Target, the C-terminal domain of glutathione S-transferase from Gallus gallus: DLKERALIDMYVEGLADLYELIMMNVVQPADKKEEHLANALDKAANRYFPVFEKVLKDHGHDFLVGNKLSRADVHLLETILAVEESKPDALAKFPLLQSFKARTSNIPNIKKFLQPGSQRKPRL

Starting nanobody, numbered sequentially along the chain: QVQLQESGGGLVQAGGSLRLSCAASEHIFGTVFVGWFRQAPGKEREFVAAIFWRGDNTYYADSVKGRFTISRDNAKRTQYLQMSSLKPEDTAVYYCAALVPTDGLSTGRYEFYWGQGTQVTVSS

Modelled complex:
Amino acid sequence: DLKERALIDMYVEGLADLYELIMMNVVQPADKKEEHLANALDKAANRYFPVFEKVLKDHGHDFLVGNKLSRADVHLLETILAVEESKPDALAKFPLLQSFKARTSNIPNIKKFLQPGSQRKPRL
Amino acid sequence: QVQLQESGGGLVQAGGSLRLSCAASEHIFGTVFVGWFRQAPGKEREFVAAIFWRGDNTYYADSVKGRFTISRDNAKRTQYLQMSSLKPEDTAVYYCAALVPTDGLSTGRYEFYWGQGTQVTVSS
Repeated sequence: DLKERALIDMYVEGLADLYELIMMNVVQPADKKEEHLANALDKAANRYFPVFEKVLKDHGHDFLVGNKLSRADVHLLETILAVEESKPDALAKFPLLQSFKARTSNIPNIKKFLQPGSQRKPRL
Repeated sequence: QVQLQESGGGLVQAGGSLRLSCAASEHIFGTVFVGWFRQAPGKEREFVAAIFWRGDNTYYADSVKGRFTISRDNAKRTQYLQMSSLKPEDTAVYYCAALVPTDGLSTGRYEFYWGQGTQVTVSS
């Protein structure tokens, strides 16, 4: 479905932006690491996570697009886990993302899709 | 062990150009990004440029934006830094770097593999 593919691509692009912002903390000078990380975590909590929480709420399904696992879900899981490495309570305000994380983390062989070189495309 | 080897450094007049290369002795599975840092005498090592392995997005320090371009050739396990409009303040030892997860997961802890450095000297 072209509409679903477009949504997947859009979500993946947005999630990649946040993930890369988080990862760029490692290149920050020591005196700017705290400020950079705070900015990235603020964007996660106030721009990104509310959007994906609403997506899950609006359709009521287990996955972001098409009521089936897609690479958008793998990217969201990756980004959630990267944020939680720095802020373990990051999902406190997002109950649907909490359920999403639990559900998606239990998918068989999910770790293989979380490797940095992977295409993030599950084979079901 | 994986080794990174820089080449292409040297002496160049202000306004000139130089291309640095960084070759890896073998593929580094799980690379998040590759990039360049530099260190001038008496200063801390600072970020210059990075290219993410997935998606090919590039990032630059403000001091080099518009003048430097990072690229990579995966078939040759080589990344490049094209430096143009060079200034005396660009004088430094340039280090090739790869950011790699310590446990093979994109959500884990990360560390840098470093090259030994190549000197770039920009004369007035």

Nothing here was measured; all structures and effects on binding are computed predictions.

Step 1 is Val32→Tyr + Tyr59→Leu + Phe112→Met. Val32 rests on target Met23, Tyr59 hydrogen-bonds to target Glu20 and lies against Glu20 and Met24, and Phe112 covers target Val26. The variant is predicted to bind far less strongly. Tyr32 adds target Tyr19 and Met112 keeps Val26, but Leu59 only grazes the surface. The binder shifts, gaining contacts elsewhere while its Phe37, Phe47 and Phe52 each lose a hydrophobic one. Removing the Tyr59 hydroxyl may contribute, though no substitution is isolated.

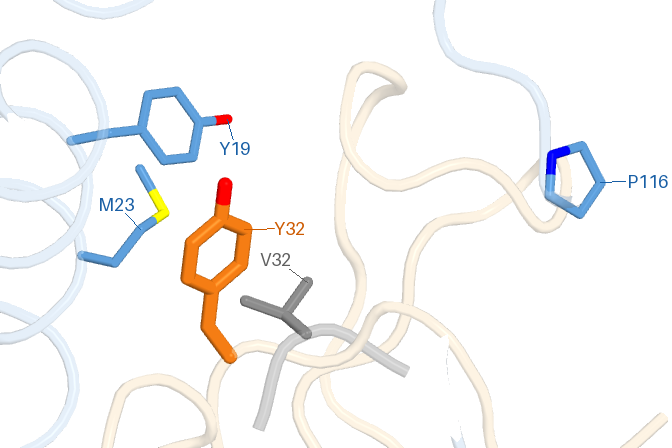
Val32→Tyr near target Tyr19, Met23 and Pro116, with the old side chain gray, the new one orange and target residues blue. Throughout, dashed lines are the polar contacts of just the one model drawn; a bond that most other predictions lack is treated as absent in the text.

Step 2 is Gly30→Tyr + Phe52→Tyr + Tyr59→Ile. Gly30 has no stable contact, while Phe52 in CDR2 sits on target Glu20, Met23 and Met24, sharing Glu20 and Met24 with Tyr59. This gives a large predicted affinity loss. No reliable placement emerges. Position 52 may lack room for a hydroxyl, and isoleucine cannot hydrogen-bond to Glu20.

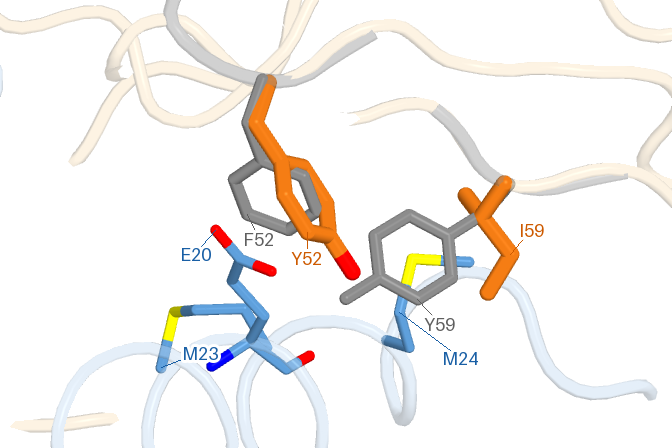
Phe52→Tyr and Tyr59→Ile laid onto the earlier pose, with target Glu20, Met23 and Met24.

Step 3 is Phe52→Val + Tyr59→Gly + Tyr110→Phe. Besides the same two CDR2 rings, this changes a CDR3 tyrosine that hydrogen-bonds to target Tyr19 and leans on Met23. The binder is predicted to underperform the running best by a wide margin. Its position is uncertain, plausibly because two rings and two hydrogen bonds disappear together.

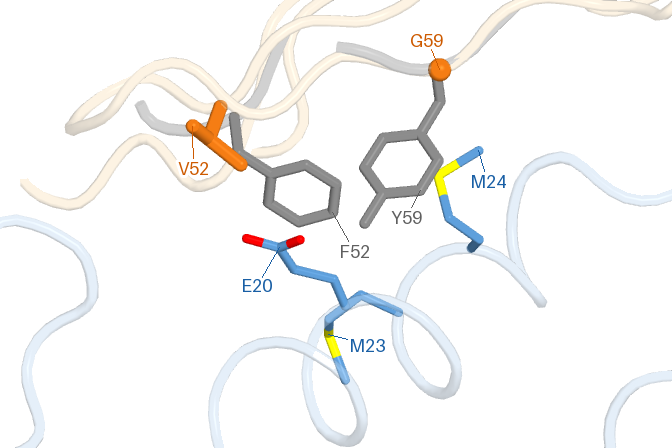
Phe52→Val and Tyr59→Gly laid onto the earlier pose, with target Glu20, Met23 and Met24.

Step 4 is Gly104→Ser + Ser106→Asp, both in CDR3. Gly104 has no lasting contact, and Ser106 hydrogen-bonds to the backbone of target Leu114. In modelled binding, the pair makes the binder far inferior to the running best. It cannot be placed with confidence. Aspartate may be repelled by nearby target Glu78, and is a poor substitute for serine as a hydrogen-bond donor.

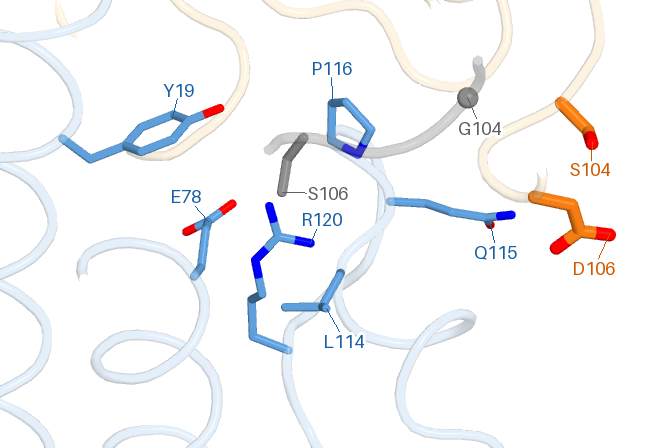
Gly104→Ser and Ser106→Asp laid onto the earlier pose, with target Tyr19, Glu78 and Leu114.

Step 5 is Leu105→Gly, at a CDR3 residue that only brushes target Lys111 and Leu114. The variant is expected to bind much less strongly. It docks differently, with Gly105 just reaching target His75. Such faint original contacts do not explain the drop; a change in loop shape might.

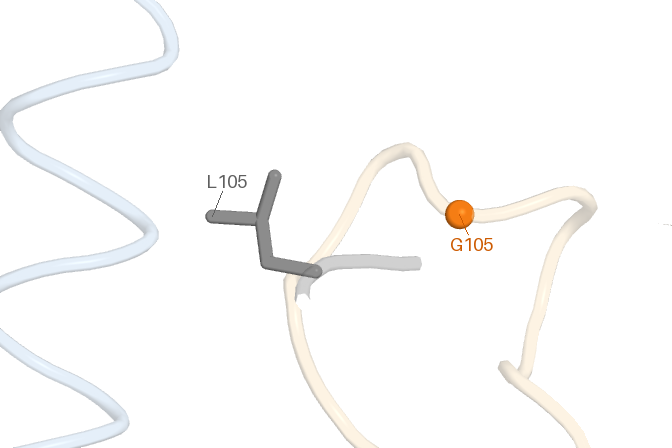
Leu105→Gly, with the old binder laid onto the new pose.

Step 6 is Thr31→Ile, at a CDR1 position with no consistent contact. The result is a predicted affinity gain, and the variant becomes the running best. Ile31 meets Leu124 at the end of the target sequence. Trading a hydroxyl for a larger nonpolar group likely suits that leucine.

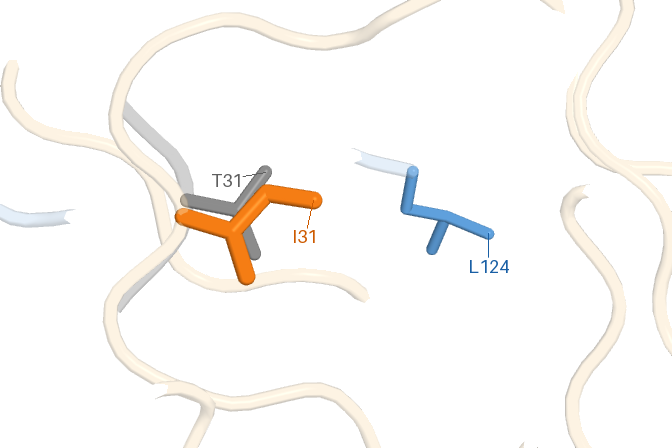
Thr31→Ile with target Leu124.

Step 7 is Phe29→Pro + Gly55→Arg. Neither residue holds a steady contact in the running best. The binder is predicted to outperform it, and both substitutions are kept. Pro29 stays off the target. Arg55 forms salt bridges with target Glu13, Asp17 and Glu20, hydrogen-bonds to the Glu13 backbone and lies over Ala16. A long, positive side chain on this acidic helix face is the likely reason, although an effect of proline on CDR1 cannot be excluded.

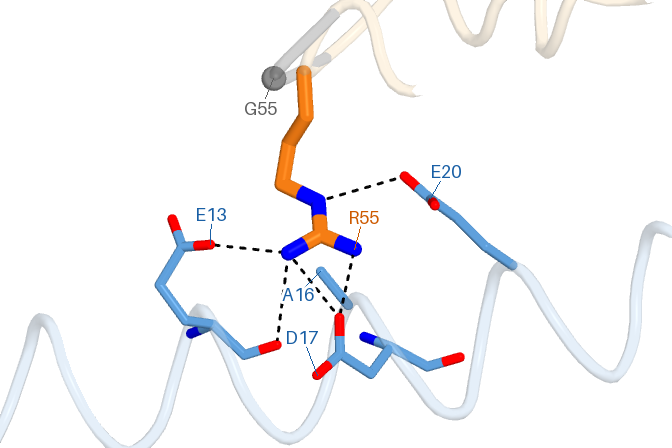
Gly55→Arg with target Glu13, Ala16, Asp17 and Glu20.

Step 8 is Arg55→Pro + Ser106→Asp. Arg55 holds the acidic cluster, and Ser106 now hydrogen-bonds to target Tyr19, Glu78 and Leu114 and touches Pro116. The pair leaves computed binding far weaker than in the running best. Pro55 loses hold of the target, and Asp106 puts its negative charge beside Glu78. As the binder shifts, its Arg54 also loses a salt bridge to Glu78. Both substitutions appear to work against this acidic surface.

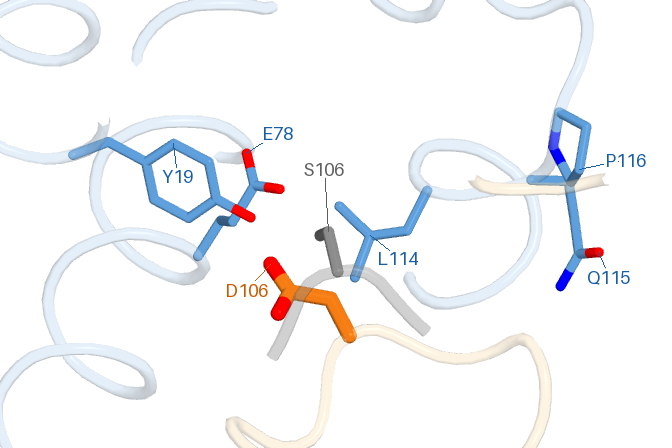
Ser106→Asp with target Tyr19, Glu78 and Leu114.

Step 9 is Pro101→Ala + Ser106→Gly. Pro101 rests against target Pro116, and Ser106 has the same hydrogen bonds. The variant is predicted to bind about as strongly and is not kept. In a shifted pose, Ala101 skims target Lys121 and Gly106 skims Tyr19 and Glu78. The serine's bonds thus seem dispensable, suggesting that aspartate's charge or bulk mattered more in steps 4 and 8.

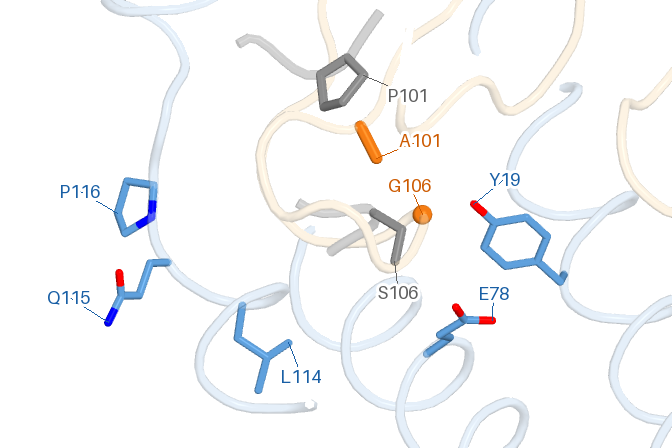
Pro101→Ala and Ser106→Gly with target Tyr19, Glu78 and Pro116.

Step 10 is Phe52→Tyr + Arg55→Trp, replacing the ring on target Glu20, Met23 and Met24 and the charge on the acidic cluster. A large affinity loss is predicted. No dependable pose is found. Tryptophan cannot form salt bridges, and the added hydroxyl may again fit poorly; their shares cannot be separated.

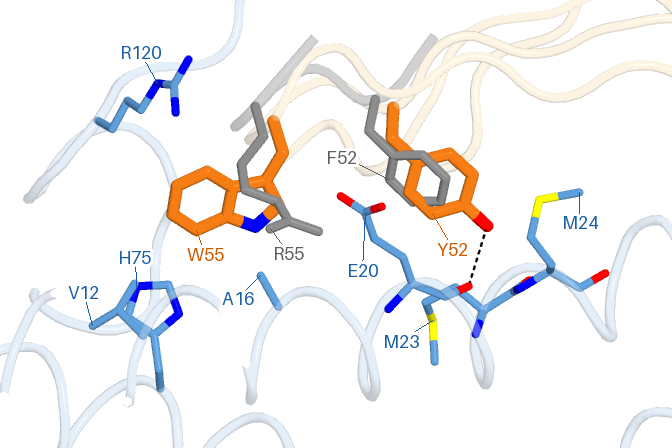
Phe52→Tyr and Arg55→Trp with target Ala16, Glu20, Met23 and Met24.

Step 11 is Phe33→Lys, at a CDR1 ring covering target Val26 and Val27. The binder is expected to fall far short of the running best. Its placement becomes unreliable. Lysine likely fails because it removes aromatic packing and brings a charge to a nonpolar patch.

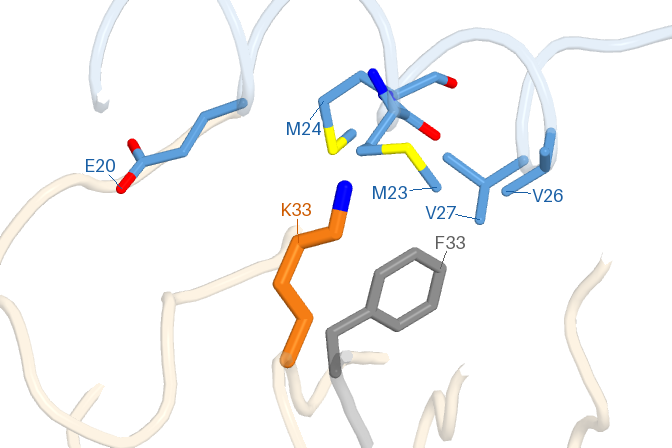
Phe33→Lys with target Met23, Met24, Val26 and Val27.

Step 12 is Gly30→Asn + Gly104→Ser + Leu105→Gly. Both glycines lightly touch target Pro116, Gly104 also grazes Gln115, and Leu105 now rests on target Lys111. The combination makes modelled binding superior to that of the running best, and all three are carried forward.

The new residues make only glancing contacts, but the pose shifts. Binder Arg109 gains a salt bridge to target Glu85 and binder Val32 reaches target Tyr19, while Arg55 and Ser106 each lose a hydrogen bond and Leu99 leaves target Val26. The benefit is probably indirect, through loop rearrangement. Leu105→Gly was unfavorable alone in step 5, so its effect appears to depend on the surrounding sequence.

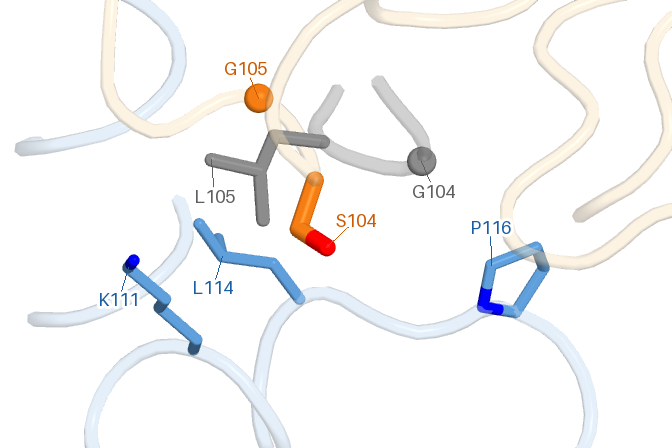
Gly104→Ser and Leu105→Gly with target Lys111, Leu114 and Pro116.

Step 13 is Asp103→Tyr, at a CDR3 residue with no regular contact. The variant is predicted to bind less strongly. Tyr103 reaches target Leu114, but the binder moves, breaking the Arg109 salt bridge to target Glu85 and the Tyr110 hydrogen bond to target Tyr19. The new packing apparently does not repay those losses.

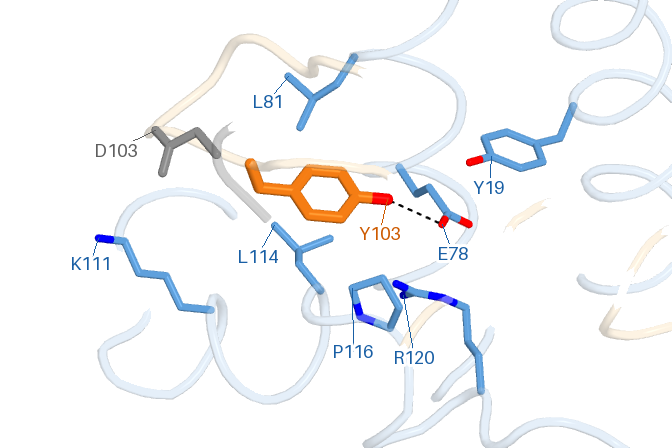
Asp103→Tyr with target Tyr19, Glu78 and Leu114.

Step 14 is Pro101→Ala + Asp103→Tyr + Gly108→Val. Pro101 and Asp103 now have no stable contact, while Gly108 brushes target Leu81, Ala82 and Glu85. The prediction is a large affinity loss. The binder adopts a different pose, with Tyr103 hydrogen-bonded to target His75, Val108 against target Val74 and Glu78, and Ala101 still unengaged. The added bulk may disturb CDR3, consistent with step 13.

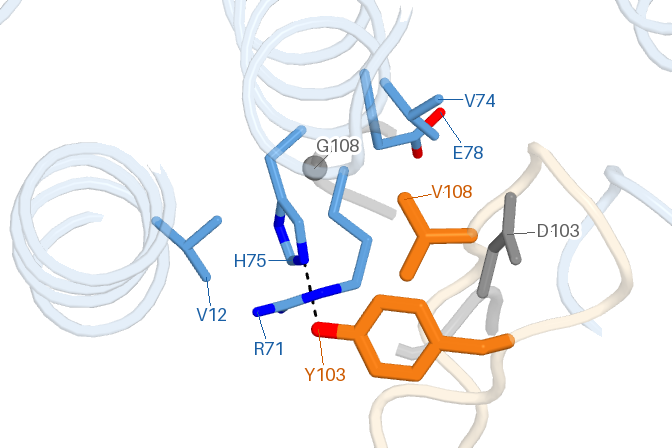
Asp103→Tyr and Gly108→Val with target Val74, His75 and Glu78, the old binder laid onto the new pose.

Step 15 is Arg109→Lys, at the residue that lies against target Glu85 and forms a salt bridge with it. The binder is predicted to perform like the running best, which stays unchanged. Lysine keeps both interactions, and binder Arg55 regains its bond to the target Glu13 backbone. Either long, positive side chain seems to serve.

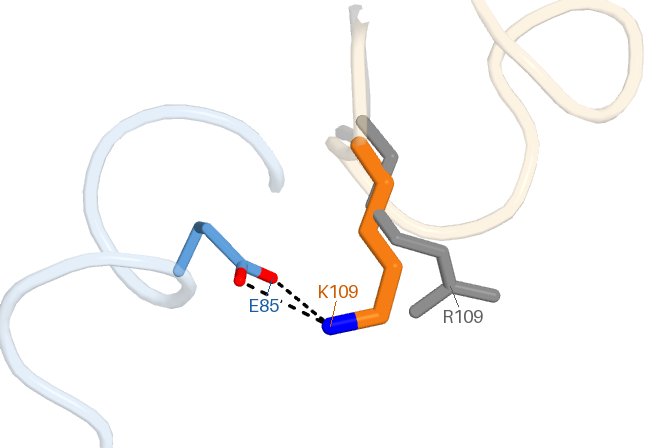
Arg109→Lys with target Glu85.

Step 16 is Val34→Thr + Gly108→Val. Val34 has no steady contact, and Gly108 lies at the edge of target Leu81, Ala82 and Glu85. The pair leaves expected binding on par with the running best and is not adopted. Thr34 stays clear, while Val108 settles on Leu81. A shift adds packing elsewhere but costs Arg109 its packing on Glu85 and Tyr110 its hydrogen bond, so gains and losses may cancel.

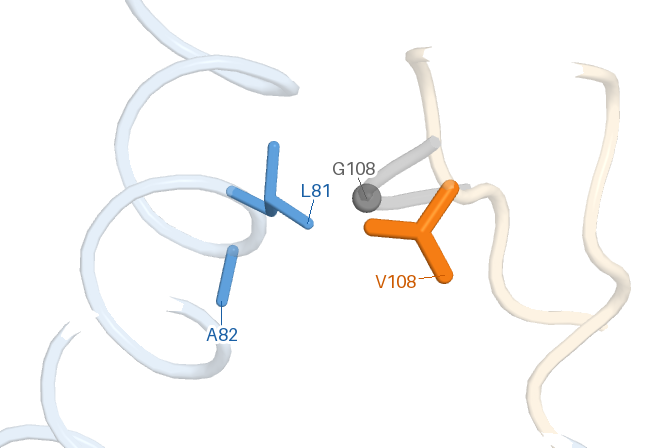
Gly108→Val with target Leu81 and Ala82.

The overall best is the step 12 design, carrying Phe29→Pro + Gly30→Asn + Thr31→Ile + Gly55→Arg + Gly104→Ser + Leu105→Gly. It has a confidently modelled interface and is predicted to bind far better than the start.

Final sequence: QVQLQESGGGLVQAGGSLRLSCAASEHIPNIVFVGWFRQAPGKEREFVAAIFWRRDNTYYADSVKGRFTISRDNAKRTQYLQMSSLKPEDTAVYYCAALVPTDSGSTGRYEFYWGQGTQVTVSS

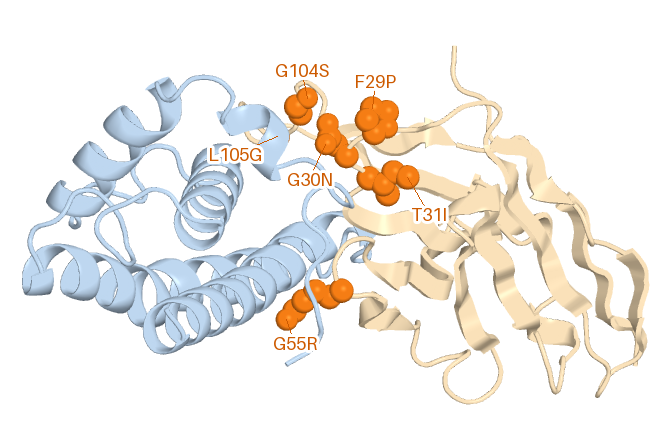
The whole final complex, target pale blue and binder pale orange, with side chains that differ from the start as orange spheres.

The predictions favor a binder that covers target Met23, Met24, Val26 and Val27 with nonpolar, mostly aromatic side chains, here Val32, Phe33, Phe37, Phe47, Phe52 and Phe112. Around that core, binder Asn57 and Tyr59 hydrogen-bond to target Glu20, and binder Tyr110 to target Tyr19. The target's acidic groups call for positive partners: Arg55 for Glu13, Asp17 and Glu20, Arg54 for Glu78, and arginine or lysine at 109 for Glu85. Isoleucine at binder position 31 is also favored, though its Leu124 contact does not persist in the final interface.

The predictions disfavor lysine at binder position 33 and tyrosine at 103. Every variant with aspartate at 106, or without Phe52, Arg55 once gained, or Tyr59, also fares much worse, though always alongside other substitutions. In CDR3, the predictions do not favor bulkier side chains that add a contact at the cost of the existing bonds to target Tyr19 or Glu85.